The target was an FeS cluster biogenesis domain-containing protein from Bacillaceae. Its binding site consisted mainly of strands and loops, with a nonpolar patch, a glycine- and cysteine-rich loop and several charged side chains. Nothing was measured at the bench: all structures and outcomes here are computed predictions.

Target sequence: MKLRITDEAKKKLEDMKDQSRPIIRLYYDTEGCGCGVNGLPTIRFTDQILKTDNLVVNAEYKVIIDRQQATFFKPDMKLDFIKNSFRLSSPDGILNPIISPKDVKEGEAV

Starting minibinder, 82 residues: SNLTPDEELVEFFRLLIRFRRLQAKGRTREVSQAEFALGVYLMPRAIELGMAPDSARASYEFFDRNYGSYEGMADLRRYFNQ

The two are predicted to dock like this:
């Protein structure tokens, strides 16, 4: 599993980076619902790596994903920053076009 | 009405997030017929604009499961099953 981070997304991530949470988690946000179809793929800053996490290939950031959430993502992904939101996409199409920087920084991360 | 293609894609995801949030709280009936009709109109447009196919199918199944009796759902079924 690979995540390419564009220069625009990198600039925004560095601008908002919290030194206490240096890791990027690919996160499936269910809004507290246990139903598998109620979530959206997103990202979070975290300081935690769990035994159930796998590494996601990226040259510049430590990126992780819970093994059981990997099915909601794609093998190859791009993170971009467009019109004040992050956009997560794959070669198959757009996974989430409106990942808010606030949710990345402040959202639940396990 | 006067939304750019990218704004239509984003608006669909905003509605989807709202509908999912209300469903998770047991408040599915707070989605108005007008809001649902907008979601039905925007889903094919979001797909044409590059929404991932697996995500599009999941969103369709979510609408059918939770809003199957709402006006417009039959049109969406026709779109997906043809």
């Amino acid at each position: 599993m690979k995540l390419r981070i564009t220069d625009e997304a990198k600039k925004k991530l560095e601008d908002m980076k919290d030194q206490s949470r240096p890791i990027i988690r690919l996160y499936y946000d269910t809004e507290g619902c246990g139903c598998g179809v109620n979530g959206l793929p997103t990202i979070r800053f975290t300081d935690q790596i769990l035994k159930t996490d796998n590494l996601v290939v990226n040259a510049e950031y430590k990126v992780i994903i819970d093994r059981q959430q990997a099915t909601f993502f794609k093998p190859d992904m791009k993170l971009d920053f467009i019109k004040n939101s992050f956009r997560l996409s794959s070669p198959d199409g757009i996974l989430n076009p409106i990942i808010s920087p606030k949710d990345v920084k402040e959202g639940e991360a396990v | 009405s006067n939304l750019t293609p990218d704004e239509e894609l984003v608006e669909f995801f905003r509605l989807l997030i709202r509908f999912r949030r209300l469903q998770a709280k047991g408040r599915t009936r707070e989605v108005s017929q007008a809001e649902f009709a907008l979601g039905v109109y925007l889903m094919p447009r979001a797909i044409e604009l590059g929404m991932a196919p697996d995500s599009a199918r999941a969103s369709y199944e979510f609408f059918d499961r939770n809003y199957g009796s709402y006006e417009g759902m039959a049109d969406l079924r026709r779109y997906f099953n043809q």

Helix 1 of the starting binder laid L9, V10, F13 and I17 across target L40, P97 and I98, while binder R20 hydrogen-bonded to the backbone of target N38. Binder loop residues G50 and A52 paired backbone to backbone with target I94. Binder D6, R21 and D54 formed salt bridges with target R87, E31 and K74, respectively. Each design applied one or two swaps to the best binder so far, the incumbent, and was compared with it.

In the R14G design, the binder's predicted hold on the target was weaker. This helix 1 position only grazed target I98 with either residue, so direct contacts did not explain the loss. Glycine may have destabilized the helix by making its backbone more flexible.

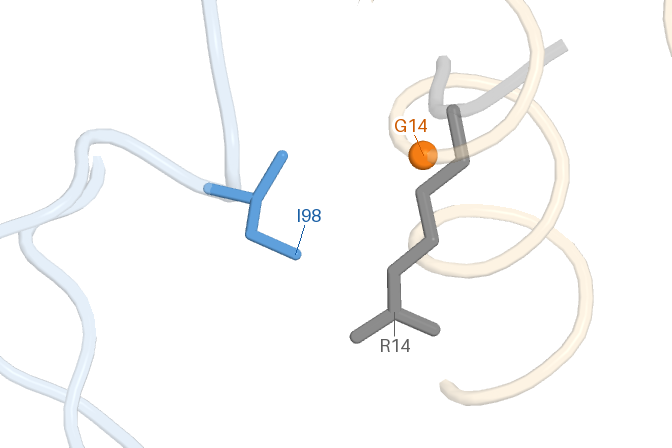
R14G beside target I98, with the old side chain gray, the new one orange and target residues blue. In every panel, a dashed line is a polar contact in that particular model; the text counts only contacts that most of the models share.

Under S55V, the modelled interface became stronger, and this design became the incumbent. Serine in helix 3 had scarcely reached target L95, whereas valine rested against both P41 and L95, probably a better match for that nonpolar surface. Binder R20 also gained hydrogen bonds to the backbone of target D29 and E31.

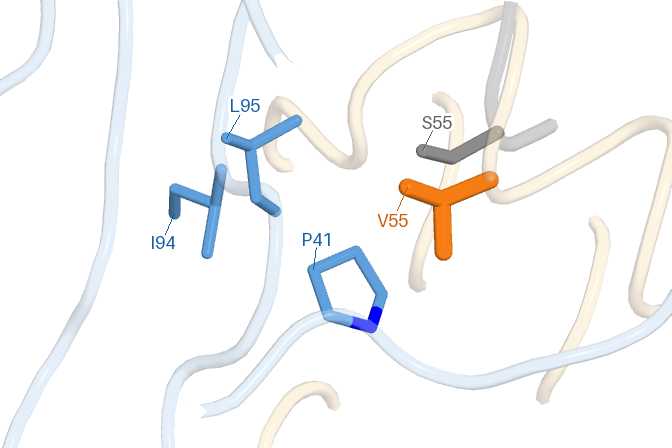
S55V with target P41, I94 and L95.

The predicted binding outcome for R20Y+G50V, relative to the incumbent, was a large loss. In helix 1, arginine had hydrogen-bonded to the backbone of target D29, E31 and N38; tyrosine lay against N38, G39 and L40 without those bonds. Valine in the binder loop kept the backbone bond to target I94 and added packing there. Either the rigid ring or strain from replacing a loop glycine could have been responsible.

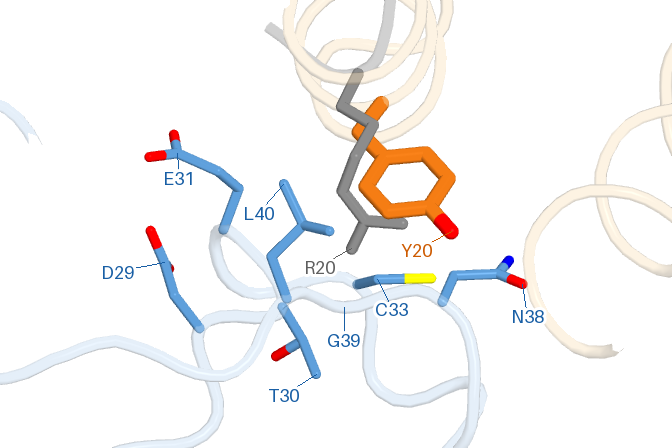
R20Y with target D29, E31, N38, G39 and L40.

In the calculation, D6T+M51Q appeared to compromise binding. Aspartate in helix 1 had formed salt bridges with target K83 and R87, while uncharged threonine merely brushed R87. Binder loop position 51 stayed at the fringe of target I94. The lost charge pairing was the likelier cause, although neither swap was tested alone.

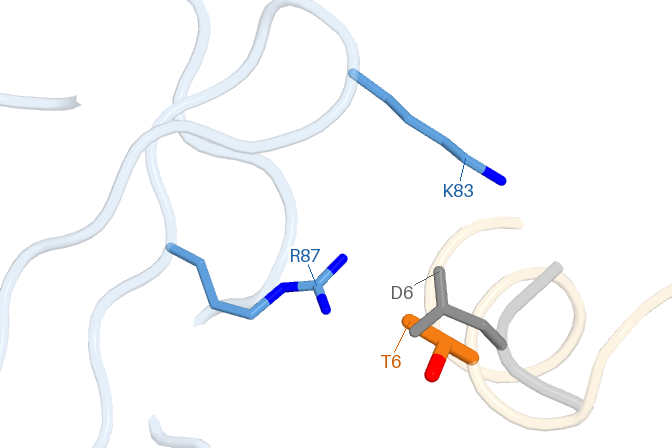
D6T with target K83 and R87.

F13V yielded a binder predicted to be about equivalent to the incumbent. Valine preserved the contacts that phenylalanine had made from helix 1 to target P97 and I98, suggesting that this patch did not require an aromatic ring.

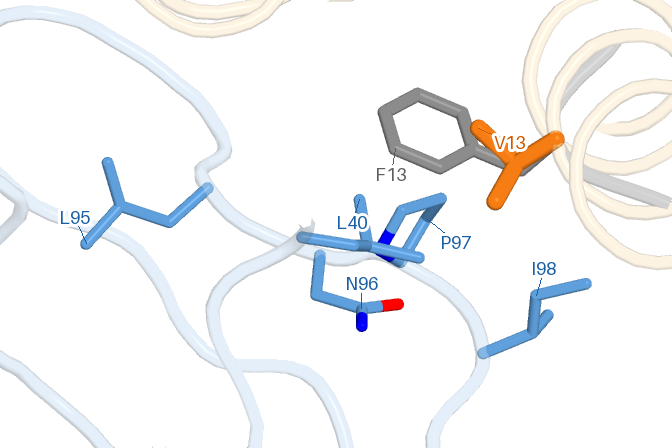
F13V with target L40, L95, N96, P97 and I98.

For V55L, the net result was poorer predicted binding. Leucine retained target L95 but exchanged P41 for L40, and binder R20 lost its bond to the backbone of target E31. With serine and leucine both ranking below valine, the position seemed to favor a compact nonpolar shape.

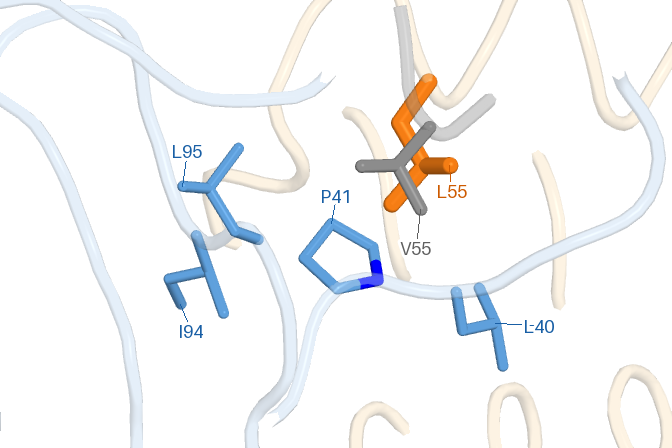
V55L with target L40, P41, I94 and L95.

In the P44K design, the computed hold on the target was essentially unchanged. Neither proline nor lysine at this helix 2 position made a lasting target contact. Binder D6 lost its salt bridge to target K83 without evident cost, and the S55V design remained the incumbent.

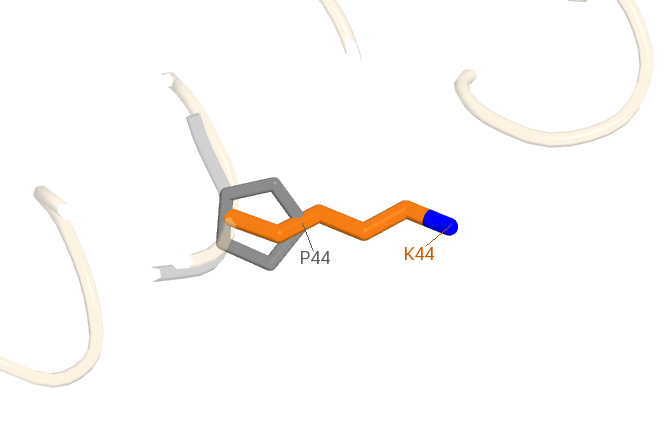
P44K, with no target residue near enough to be drawn.

Under Q23A, the predicted interface grew stronger, and the swap was carried forward. Glutamine in helix 1 had leaned on target G32, which alanine touched only lightly. Elsewhere, binder R14 gained contact with target I98, and binder A58 with target N38. The smaller, helix-favoring residue may have let the binder settle closer to the target loop.

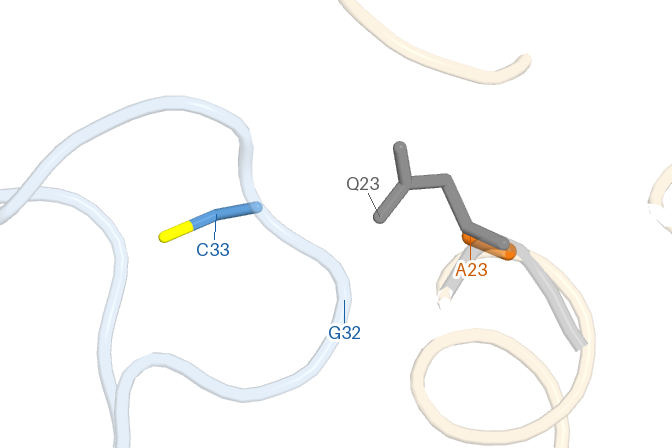
Q23A with target G32 and C33.

Against that incumbent, the computed binding outcome for L49N+N66K was a gain, and both swaps were kept. Position 49 in helix 2 remained marginal to target I94. In helix 3, asparagine had only skimmed target G32, whereas the longer lysine lay against C33. Binder F62 also gained contact with target C33, and binder L9 with target I94. Better coverage of the cysteine-bearing loop was a plausible reason, but the two swaps' contributions could not be separated.

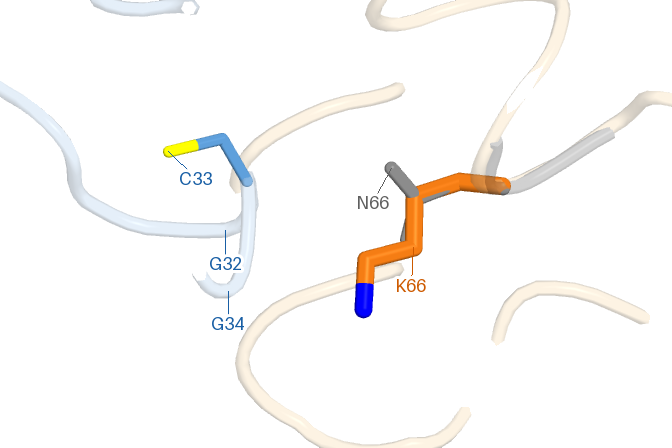
N66K with target G32, C33 and G34.

According to the prediction, G50M appeared to be neutral. Methionine kept the backbone hydrogen bond to target I94 and added no contact, consistent with an interaction that depended little on the side chain. Glycine was thus not essential at this loop position.

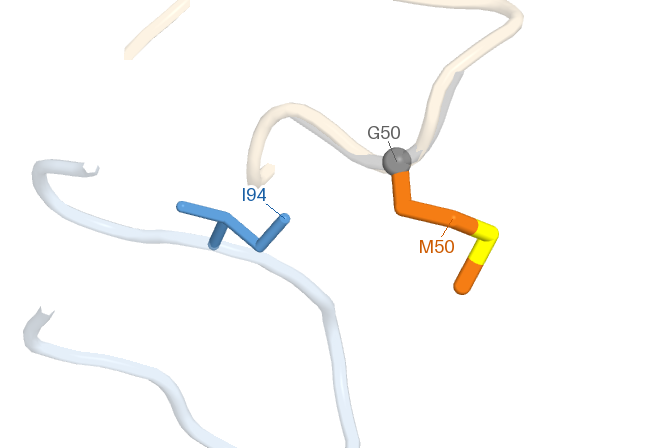
G50M beside target I94.

I17V gave a binder modelled as roughly equal to the incumbent. Isoleucine in helix 1 had spanned target L40 and I98, while valine, one carbon smaller, hardly reached L40. That packing apparently contributed little.

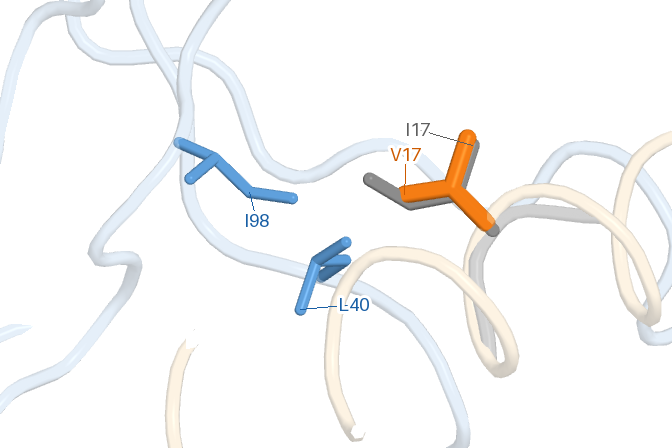
I17V with target L40 and I98.

For R20L+M43F, the net result was far poorer predicted binding. Leucine sat against target N38 and G39 but could not replace arginine's hydrogen bonds to the target backbone. The binder shifted, and its A23, A24 and A58 lost contact with target G32, E31 and N38, respectively. Position 43 in helix 2 had no persistent target contact before or after, though phenylalanine could have disturbed the binder's own packing.

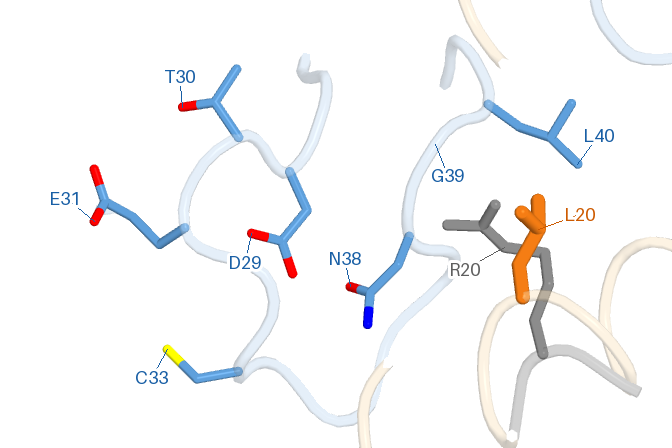
R20L with target D29, E31, N38, G39 and L40.

In the L9R+F13I design, the predicted hold on the target was far weaker. Binder L9 had covered target I94 and P97, and binder F13 had covered target L40, N96, P97 and I98. The variant could not be placed reliably, so its contacts were unknown. Since F13V had been tolerated, a charge introduced against this nonpolar patch was the more likely problem, though an effect of isoleucine was not excluded.

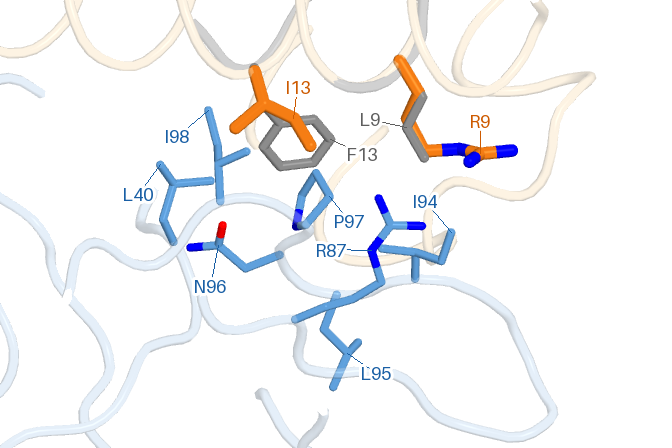
L9R+F13I laid onto the incumbent's pose, with target L40, R87, I94, P97 and I98.

Under R20K, the modelled interface became neither clearly stronger nor weaker. Lysine kept the hydrogen bond to the backbone of target N38 but not those to D29 and E31, and binder R65 lost its bond to target N38. A long, positively charged donor seemed sufficient without arginine's full network.

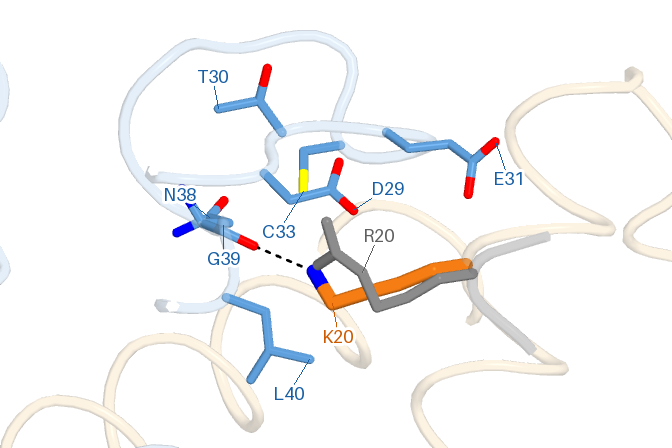
R20K with target D29, E31, N38, G39 and L40.

The predicted binding outcome for L38R was a wash. Neither leucine nor arginine at this helix 2 position engaged the target consistently, which probably explained why the added charge mattered so little.

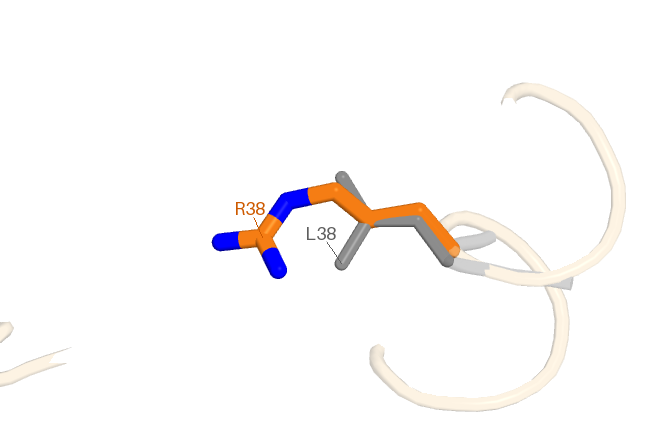
L38R, with no target residue within drawing distance.

In the calculation, R20L+A52D appeared to be neutral. Leucine again gave up arginine's backbone bonds, this time resting on target N38, G39 and L40. In the binder loop, aspartate retained alanine's contacts with target G93, I94 and L95 and added a salt bridge to K74, although it lay near the like-charged target D92. Binder R21 also gained a salt bridge with target E31. These pairings may have offset a cost of R20L, or M43F may have caused much of the earlier loss. Neither swap was retained.

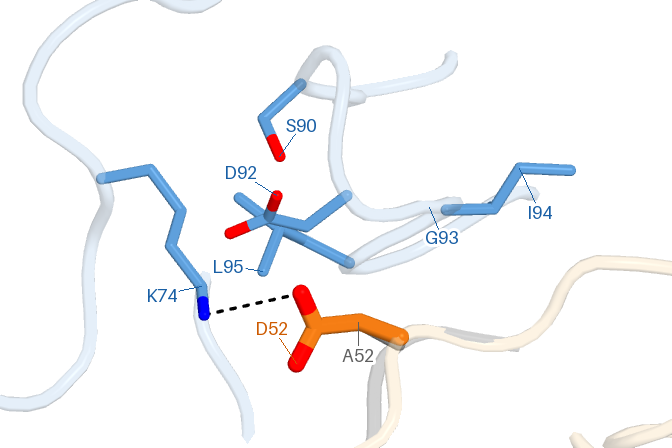
A52D with target K74, D92, G93, I94 and L95.

The best design overall carried Q23A+L49N+S55V+N66K. It ranked far above the start in predicted binding, and its interface was modelled with confidence.

Final sequence: SNLTPDEELVEFFRLLIRFRRLAAKGRTREVSQAEFALGVYLMPRAIENGMAPDVARASYEFFDRKYGSYEGMADLRRYFNQ

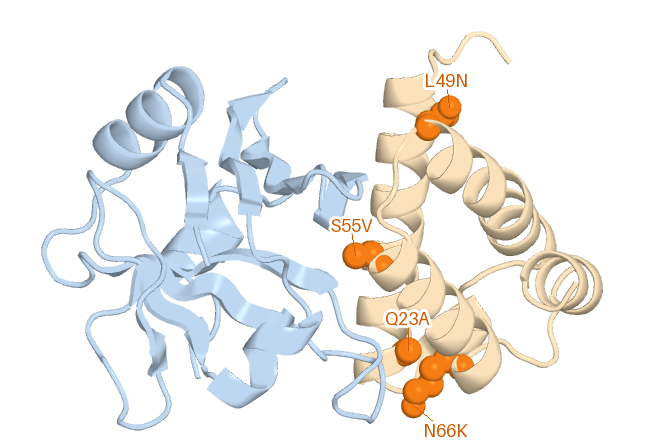
The final complex, with the target pale blue, the binder pale orange and side chains that differ from the start as orange spheres.

For this target, the predictions favored a nonpolar helix 1 face, notably binder positions 9 and 13, over target L40, I94, P97 and I98, with valine tolerated at binder position 13 or 17. Binder positions 50 and 52 supplied backbone bonds to target I94 and accepted some side-chain variation, while valine at binder position 55 best suited target P41 and L95. At the target's glycine- and cysteine-rich loop, the favored binder had arginine or lysine at 20, a small residue at 23, and lysine at 66, the last tested only together with asparagine at 49. An acidic residue at binder position 6, facing target R87, also seemed worth keeping.

The predictions argued against glycine at binder position 14, serine or leucine at 55 and, less certainly, a charge at 9. Tyrosine or leucine at 20 looked risky, although both appeared only in paired swaps and one leucine pairing was tolerated.